Designing a nanobody against a NIPSNAP domain protein

The surface this nanobody covers consists of a beta strand near the target's C-terminus and the helices beside it, a mix of charged and aromatic side chains. The target is a NIPSNAP domain-containing protein from Stappiaceae, possibly just one domain of it. All structures and outcomes here are model predictions, unverified by experiment.

Target sequence: MITCYIKYEIEPAKLNEFEEYARMWIPLVEKFGGTHHGYYLPHESPSDLAVCLFSFPSLADYEAYRAKSMEDADCQKAFRFAEETACIRRYDRHFLRPVT

Starting nanobody: QVQLQESGGGLVQAGGSLRLSCAVSGSIYSINRMGWYRQAPGKQREFVASIYGSGSINYRDSVKGRFTISRDNAKNTVYLQMNSLKPEDTAVYYCNADVEHPDRPGLEALYWGQGTQVTVSS

A model of the two together, with the target as the first chain:
């Protein structure tokens, strides 16, 4: 089991658009065999911080998901949405080992 | 240490053409996406064009048919051919890239260049 952590720097004026982006990705990760642990948006926090967490059985399964996502019509719609809204300034991905 | 460097900006008359380049250097496993954005004074940064490793290409509607994005994977470079330029195309143009590092497989991050000025005179 491997967990992907994504730290986003979002455009605060585009928080609603980022939330819509997040709603697209929750079912898309699950479509390709991932388990989504949610997106987390600012409440009492810097206004540009967002995070999400999701898991796959292995890094190989994550890589297979990424390759398939580049050809999937729904994933392509989500990629275009992020581009056109410019809601994401930066992001970093990290792979973490869950404690069980 | 991924760095993006734009070049090819300048002053051009309306109806003219420019070709922008953006080279990505540093420790690179792959570049999954490259794109162009622009920012005019007093405006928010806006999307112009993108090209994915799959070959998929997207354009902002207002530049479609006038601008062409392409990439040279051997040089890790993206180009923006800008034809039929209009005064409203005047902006600082930024490239960005979604880059995967060789030491951290699957770890993708978004990097930006410093920008290049494009000025279209009427």
């Amino acid at each position: 089991m491997i967990t992907c952590y994504i730290k986003y720097e979002i455009e605060p004026a585009k928080l609603n658009e980022f939330e819509e982006y997040a709603r697209m990705w929750i079912p898309l990760v699950e479509k390709f065999g991932g388990t989504h642990h949610g997106y987390y948006l600012p409440h009492e926090s810097p206004s540009d911080l967002a995070v999400c967490l999701f898991s796959f059985p292995s890094l190989a399964d994550y890589e297979a998901y990424r390759a398939k996502s580049m050809e999937d019509a729904d994933c392509q719609k989500a990629f275009r949405f992020a581009e056109e809204t410019a809601c994401i300034r930066r992001y970093d991905r990290h792979f973490l080992r869950p404690v069980t | 240490q991924v760095q993006l460097q734009e070049s090819g900006g300048g002053l051009v008359q309306a109806g003219g053409s420019l070709r922008l380049s953006c080279a990505v250097s540093g420790s690179i496993y792959s570049i999954n996406r490259m794109g162009w954005y622009r920012q005019a004074p007093g405006k928010q940064r806006e999307f112009v064009a993108s090209i994915y490793g799959s070959g998929s290409i997207n354009y902002r509607d207002s530049v479609k048919g006038r601008f062409t994005i392409s990439r040279d994977n051997a040089k890790n470079t993206v180009y923006l051919q800008m034809n039929s330029l209009k005064p409203e195309d005047t902006a600082v143009y930024y490239c960005n890239a979604d880059v995967e590092h060789p030491d951290r497989p699957g770890l993708e991050a978004l990097y930006w260049g410093q920008g290049t000025q494009v000025t279209v005179s009427s």

Numbering is sequential along each chain, with no antibody scheme applied. Substitutions are always in the binder, and each design is built on and compared with the running best, initially the starting nanobody.

If E108M is introduced, binding is predicted to weaken sharply. The binder's Glu108, in CDR3, forms salt bridges with target Arg66 and Arg93, rests against Tyr91, and hydrogen-bonds backbone to backbone with Arg93. Methionine keeps only the Tyr91 contact, which suggests that a neutral chain of similar length is a poor substitute between these arginines.

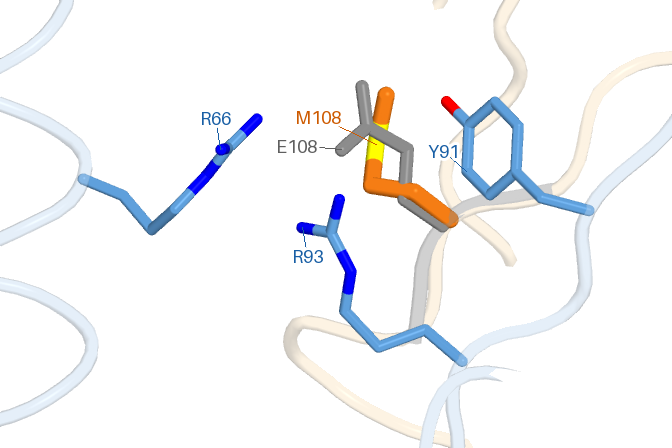
E108M near target Arg66, Tyr91 and Arg93, with the old side chain gray, the new one orange and target residues blue. Here and below, any dashes link polar atoms that lie close in one sampled model; the text goes by what most predictions agree on, which may be fewer bonds.

The model suggests that R33S/Y52I/N58H/L107F leaves affinity far lower. Binder Arg33 in CDR1 makes a salt bridge to the target's helical Glu83, and Tyr52 and Asn58 in CDR2 hydrogen-bond to it too. All are replaced, along with CDR3's Leu107, which lies against target Arg93, and the variant cannot be placed reliably. Dismantling the Glu83 network is a plausible cause, though no substitution is isolated.

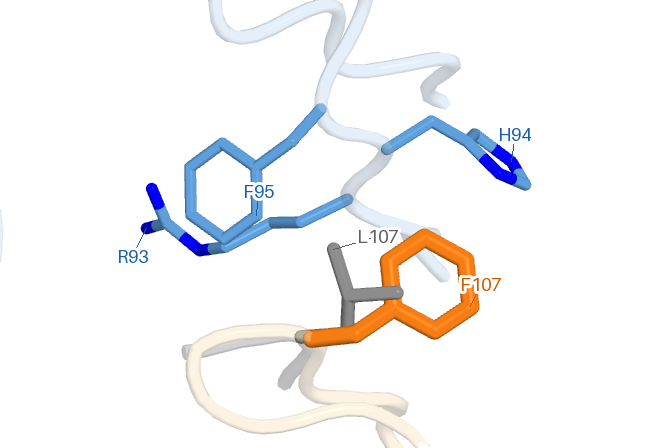
L107F beside target Arg93, His94 and Phe95, with the variant overlaid on the earlier pose.

All told, the D98I/P105G variant is predicted to bind much more weakly. In CDR3, Asp98 hydrogen-bonds to target Tyr91, while Pro105 only grazes Leu59, Glu63 and Phe95. Isoleucine cannot make that bond and glycine may loosen the loop, but no dependable complex emerges to tell these effects apart.

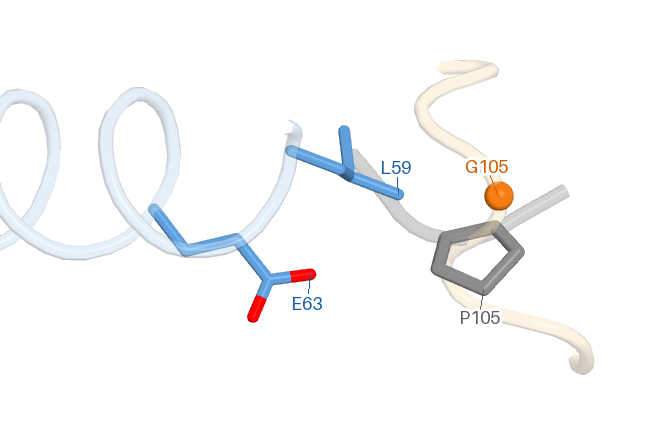
P105G near target Leu59 and Glu63.

For N58L/R104Y/L107F/E108W, the binding outlook is likely very negative. Binder Arg104 has no lasting contact to lose, but Asn58 and Glu108 give up the polar groups that engage target Glu83, Arg66 and Arg93. Those losses may matter, although the binding mode is too uncertain to assign blame.

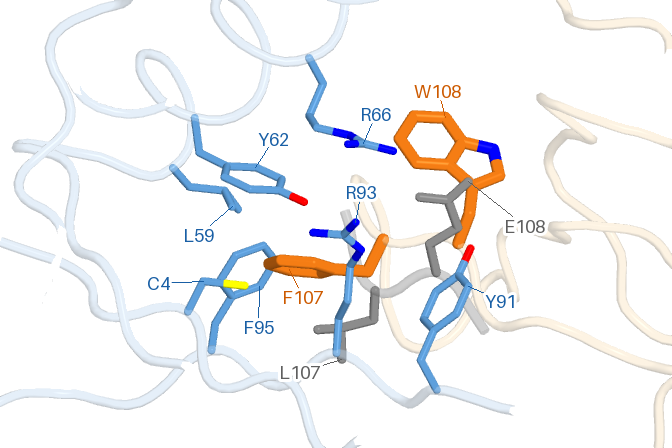
E108W and L107F overlaid on the earlier pose, near target Tyr62, Arg66, Tyr91, Arg93 and Phe95.

With S50G/L107I, binding is expected to weaken greatly. Ser50 in CDR2 loses its hydrogen bond to target Glu83, which glycine hardly reaches. The binder's Ile107 keeps contact with target Arg93 and adds Phe95, so the missing hydroxyl is the likelier culprit, though neither change is tried alone.

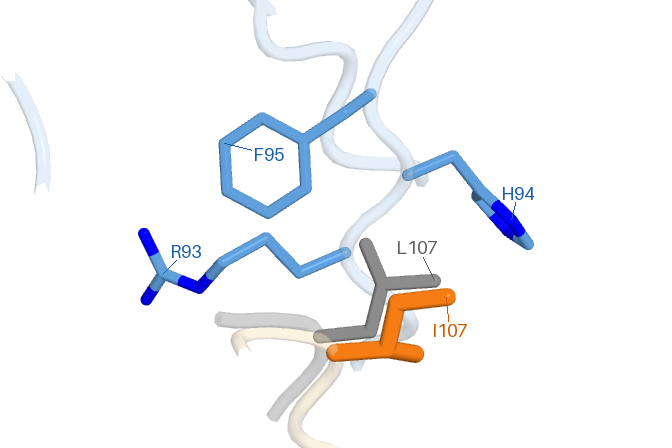
L107I beside target Arg93, His94 and Phe95.

The model suggests that S54N leaves affinity higher than before. Ser54 in CDR2 makes no consistent contact, whereas asparagine hydrogen-bonds to target Glu71 and the backbone of Met70. Its longer reach and amide group seem to suit this stretch of helix. This becomes the running best.

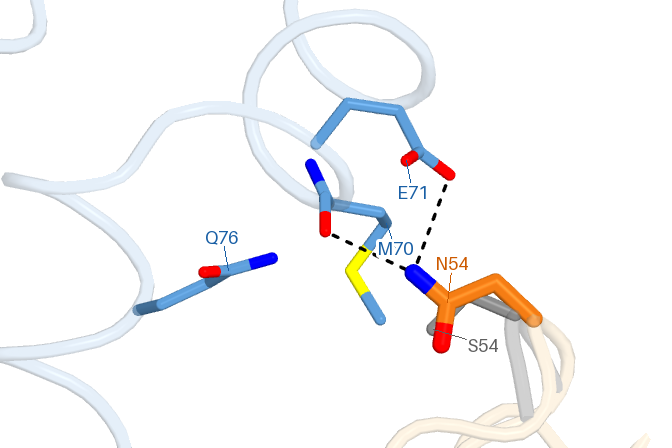
S54N near target Met70, Glu71 and Gln76.

Overall, the D98A variant is predicted to bind far more weakly. Alanine loses the hydrogen bond and most of the contact with target Tyr91, and binder Glu108 also loses its salt bridge to Arg93. Asp98 may therefore help organize CDR3 as well as hold the tyrosine.

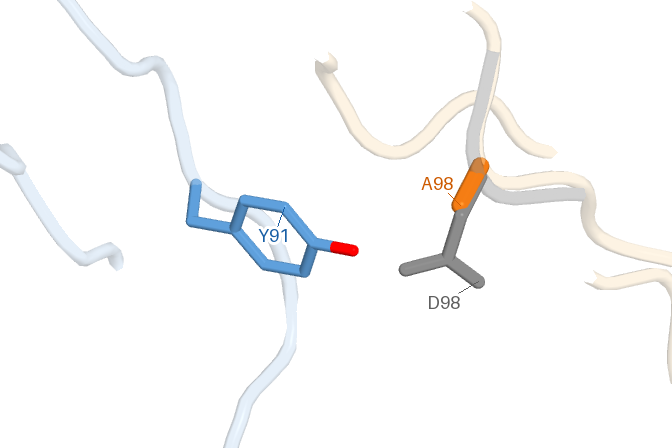
D98A beside target Tyr91.

The binding outlook for L107Y is likely neutral. In the running best, Leu107 just brushes target Arg93, His94 and Phe95. Tyrosine lies along Asp92, Arg93 and His94 and hydrogen-bonds to Asp92, while binder Trp112 gains contact with Arg90. The contacts do not explain why this brings no clear gain, and leucine stays.

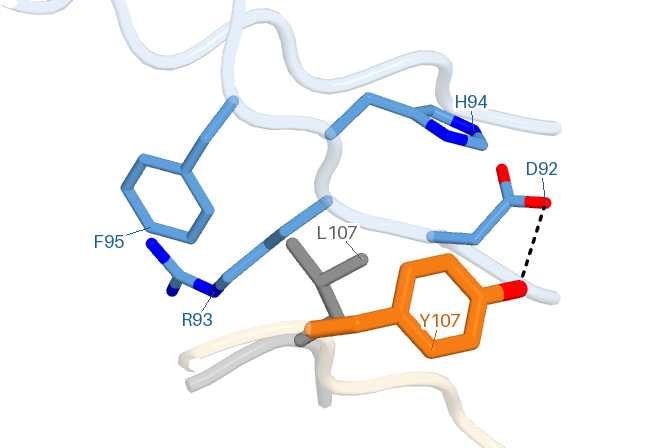
L107Y beside target Asp92, Arg93, His94 and Phe95.

If E108T is introduced, binding is predicted to weaken. Threonine keeps the backbone pairing with target Arg93 and hydrogen-bonds to Tyr91 and Arg93, but the salt bridges are gone. Neutral polar contacts apparently replace only part of what the carboxylate supplies.

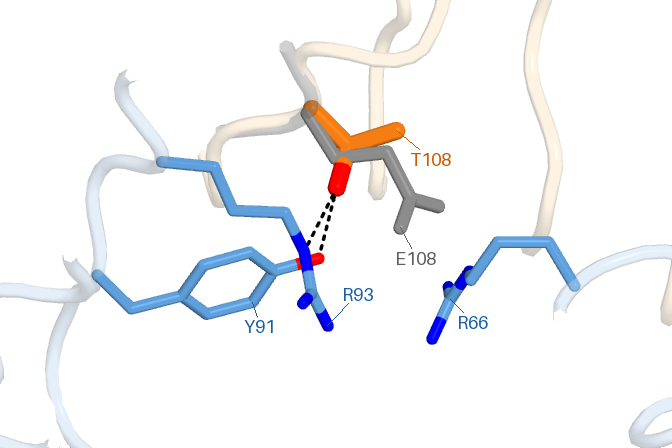
E108T near target Arg66, Tyr91 and Arg93.

According to the model, Y52V/L110M leaves affinity much lower. The binder's Tyr52 spreads its ring against target Met70, Phe79 and Glu83 and hydrogen-bonds to Glu83, while valine reaches none of them consistently. In CDR3, Met110 preserves leucine's contacts with target Arg90 and Tyr91 and pairs with the Tyr91 backbone, and binder Tyr37 picks up Ala86. That points to the lost tyrosine without proving it.

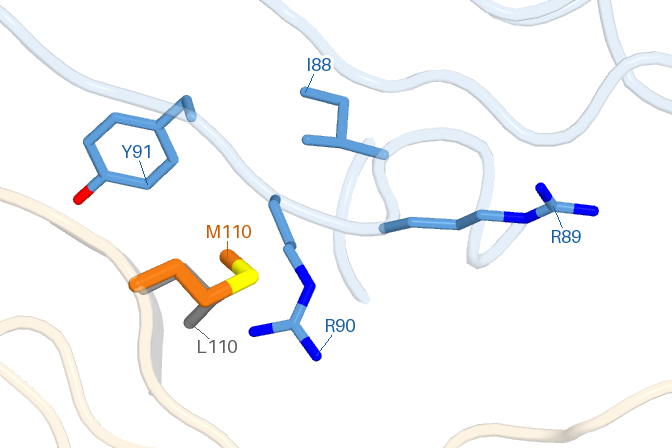
L110M beside target Ile88, Arg89, Arg90 and Tyr91.

On balance, the N58Y variant is expected to bind about the same. Tyrosine still leans on target Arg80 but drops the hydrogen bond to Glu83. Elsewhere, the binder's Gly106 backbone gains a bond to target Tyr62, and its Asn54 loses the one to Glu71. These shifts may cancel, and Asn58 is retained.

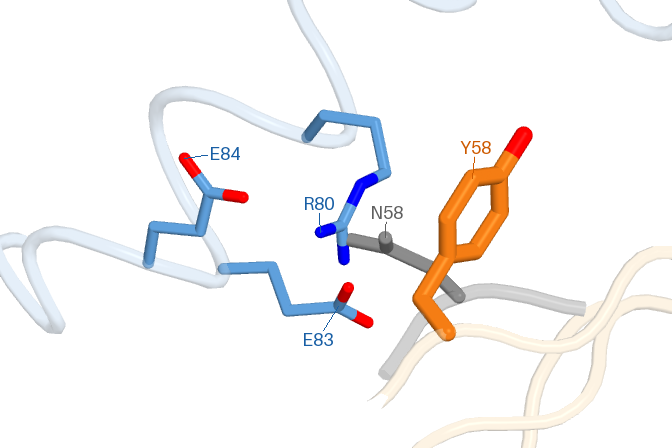
N58Y near target Arg80, Glu83 and Glu84.

For N54G, the binding outlook is likely strongly negative. Without a side chain, the binder loses its bonds to target Glu71 and the Met70 backbone. Serine lacked those too, so glycine's flexibility may add a cost of its own.

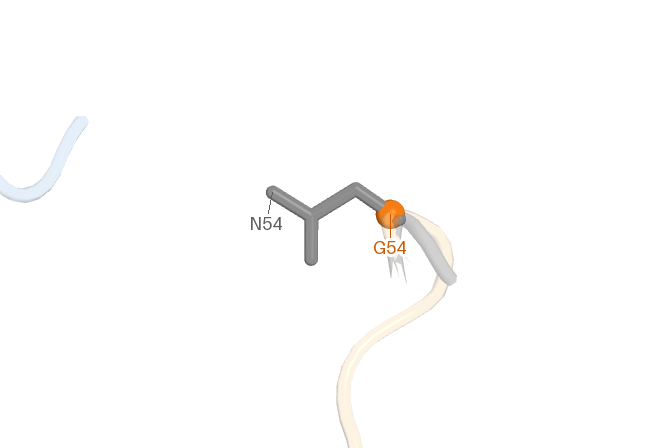
N54G, with the old binder overlaid on the new pose and no target residue close enough to draw.

If N32Y/N54Q/D98K/P105A is introduced, binding is predicted to fall steeply, and the model finds no convincing arrangement. Binder Asn32 in CDR1 and Pro105 had little or no contact. Glutamine lengthens the side chain that reached target Met70 and Glu71, and lysine reverses the charge beside Tyr91. Either could be disruptive, but their shares are unknown.

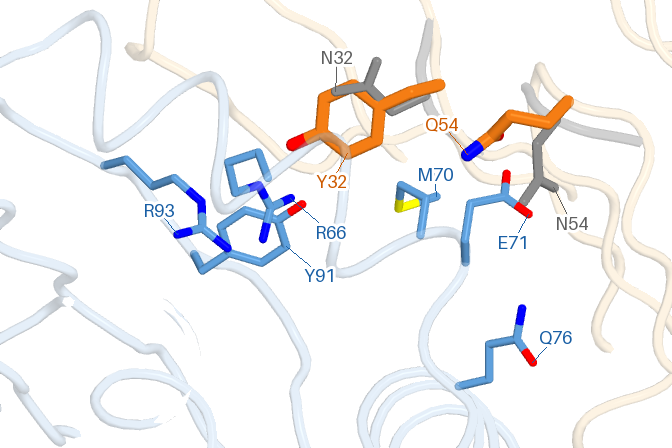
N54Q and N32Y overlaid on the earlier pose, near target Arg66, Met70, Glu71, Gln76, Tyr91 and Arg93.

The model suggests that S50A/D98H/L107Q/L110A leaves affinity far lower. The binder gives up the hydroxyl facing target Glu83, the carboxylate facing Tyr91, and most of the leucine covering Arg90 and Tyr91. With the variant's position unresolved, I can only infer that disturbing helix and strand contacts together is too much.

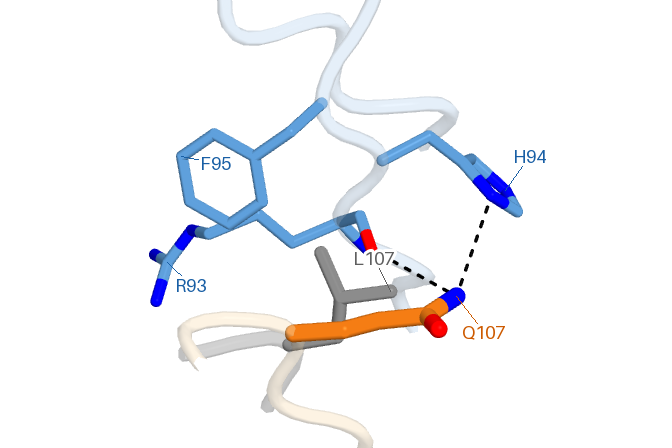
L107Q beside target Arg93, His94 and Phe95.

All told, the R33V/N58T/E108D/A109Q variant is expected to bind much more weakly. Valine cannot form the salt bridge to target Glu83, aspartate has less reach toward Arg66 and Arg93, and glutamine adds bulk near Asp92. No trustworthy complex results, so this does not show whether Asp108 alone would be tolerated.

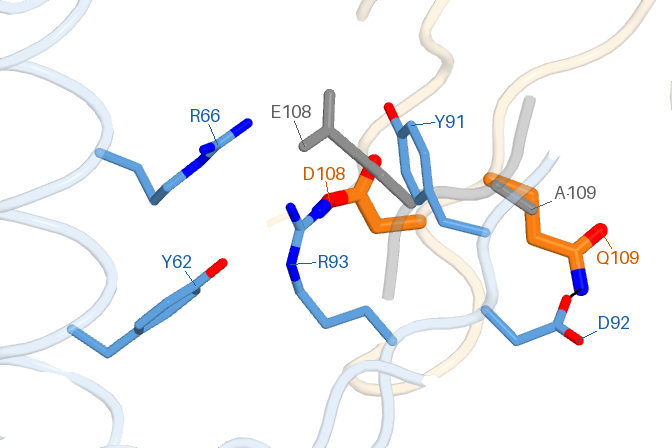
E108D and A109Q near target Tyr62, Arg66, Tyr91, Asp92 and Arg93.

The binding outlook for E108W is likely very negative. Tryptophan rests against target Arg66, but the salt bridges, the Tyr91 contact and the backbone pairing with Arg93 all vanish. Like methionine, it seems to lose both the charge complement and the grip on the strand, whereas threonine keeps the latter and is predicted to suffer less.

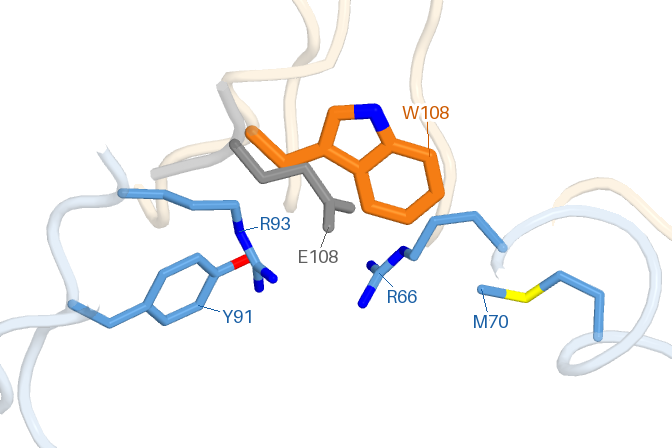
E108W near target Arg66, Met70, Tyr91 and Arg93.

If E100R/L107S is introduced, binding is predicted to improve. Glu100 in CDR3 has no stable partner, while arginine forms a salt bridge with target Glu63, despite coming close to the like-charged Arg66. Binder Ser107 replaces leucine's glancing contacts with a hydrogen bond to the Arg93 backbone, and framework Phe47 loses contact with target Glu84. Either substitution could drive the gain, and both enter the running best.

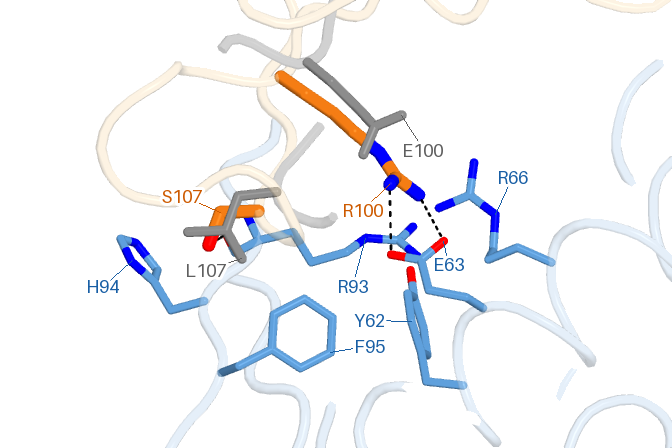
L107S and E100R near target Tyr62, Glu63, Arg66, Arg93, His94 and Phe95.

The model suggests that G53T/P102L/G106L/A109S leaves affinity higher than before. In CDR3, Leu106 settles against target Leu59, Tyr62, Glu63 and Phe95, a largely hydrophobic patch that glycine only skimmed. Ser109 turns alanine's simple contact with target Asp92 into a hydrogen bond. Binder positions 53 and 102 stay clear of the target before and after. The new contacts offer a reasonable explanation, but the credit belongs to the set, which is carried forward.

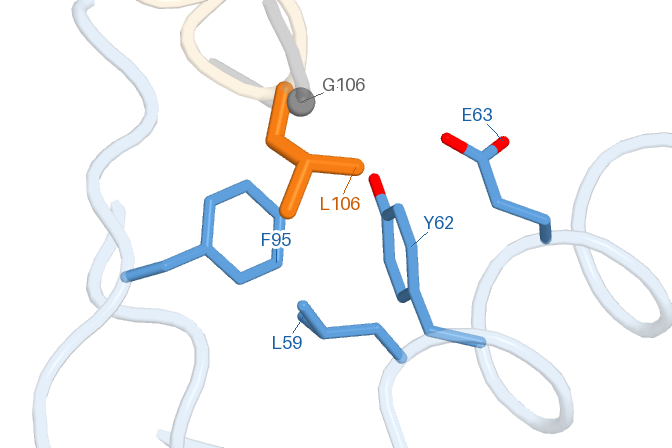
G106L beside target Leu59, Tyr62, Glu63 and Phe95.

The best design overall is therefore G53T/S54N/E100R/P102L/G106L/L107S/A109S. It is predicted to bind far better than the starting nanobody, with a confidently modelled interface.

Final nanobody: QVQLQESGGGLVQAGGSLRLSCAVSGSIYSINRMGWYRQAPGKQREFVASIYTNGSINYRDSVKGRFTISRDNAKNTVYLQMNSLKPEDTAVYYCNADVRHLDRPLSESLYWGQGTQVTVSS

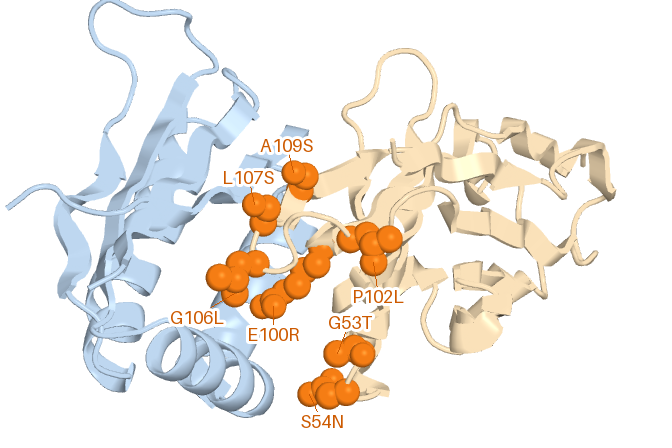
The final complex, with the target pale blue, the binder pale orange and side chains that differ from the start as orange spheres.

Along the target's strand, the predictions favor a CDR3 that pairs backbone to backbone with Tyr91 and Arg93, with glutamate at binder position 108 bridging Arg66 and Arg93 and aspartate at 98 holding Tyr91. Leu110 and Trp112 of the binder cover target Arg90. On the helices, they favor an amide at 54 for target Met70 and Glu71, an aromatic ring at 52 against Met70 and Phe79, and a positive charge and hydrogen-bond donors around Glu83, supplied by Arg33, Ser50, Tyr52 and Asn58. Of these helix contacts, only positions 54 and 58 are tested singly.

Arginine at 100 near target Glu63, leucine at 106 in the Leu59, Tyr62 and Phe95 patch, and serine at 109 beside Asp92 also look favorable, though only in combinations. Positions 58 and 107 accept tyrosine without predicted benefit. The predictions argue against neutral side chains at 108, especially large hydrophobic ones, against trimming 98 to alanine or 54 to glycine, and against replacing several established polar contacts at once.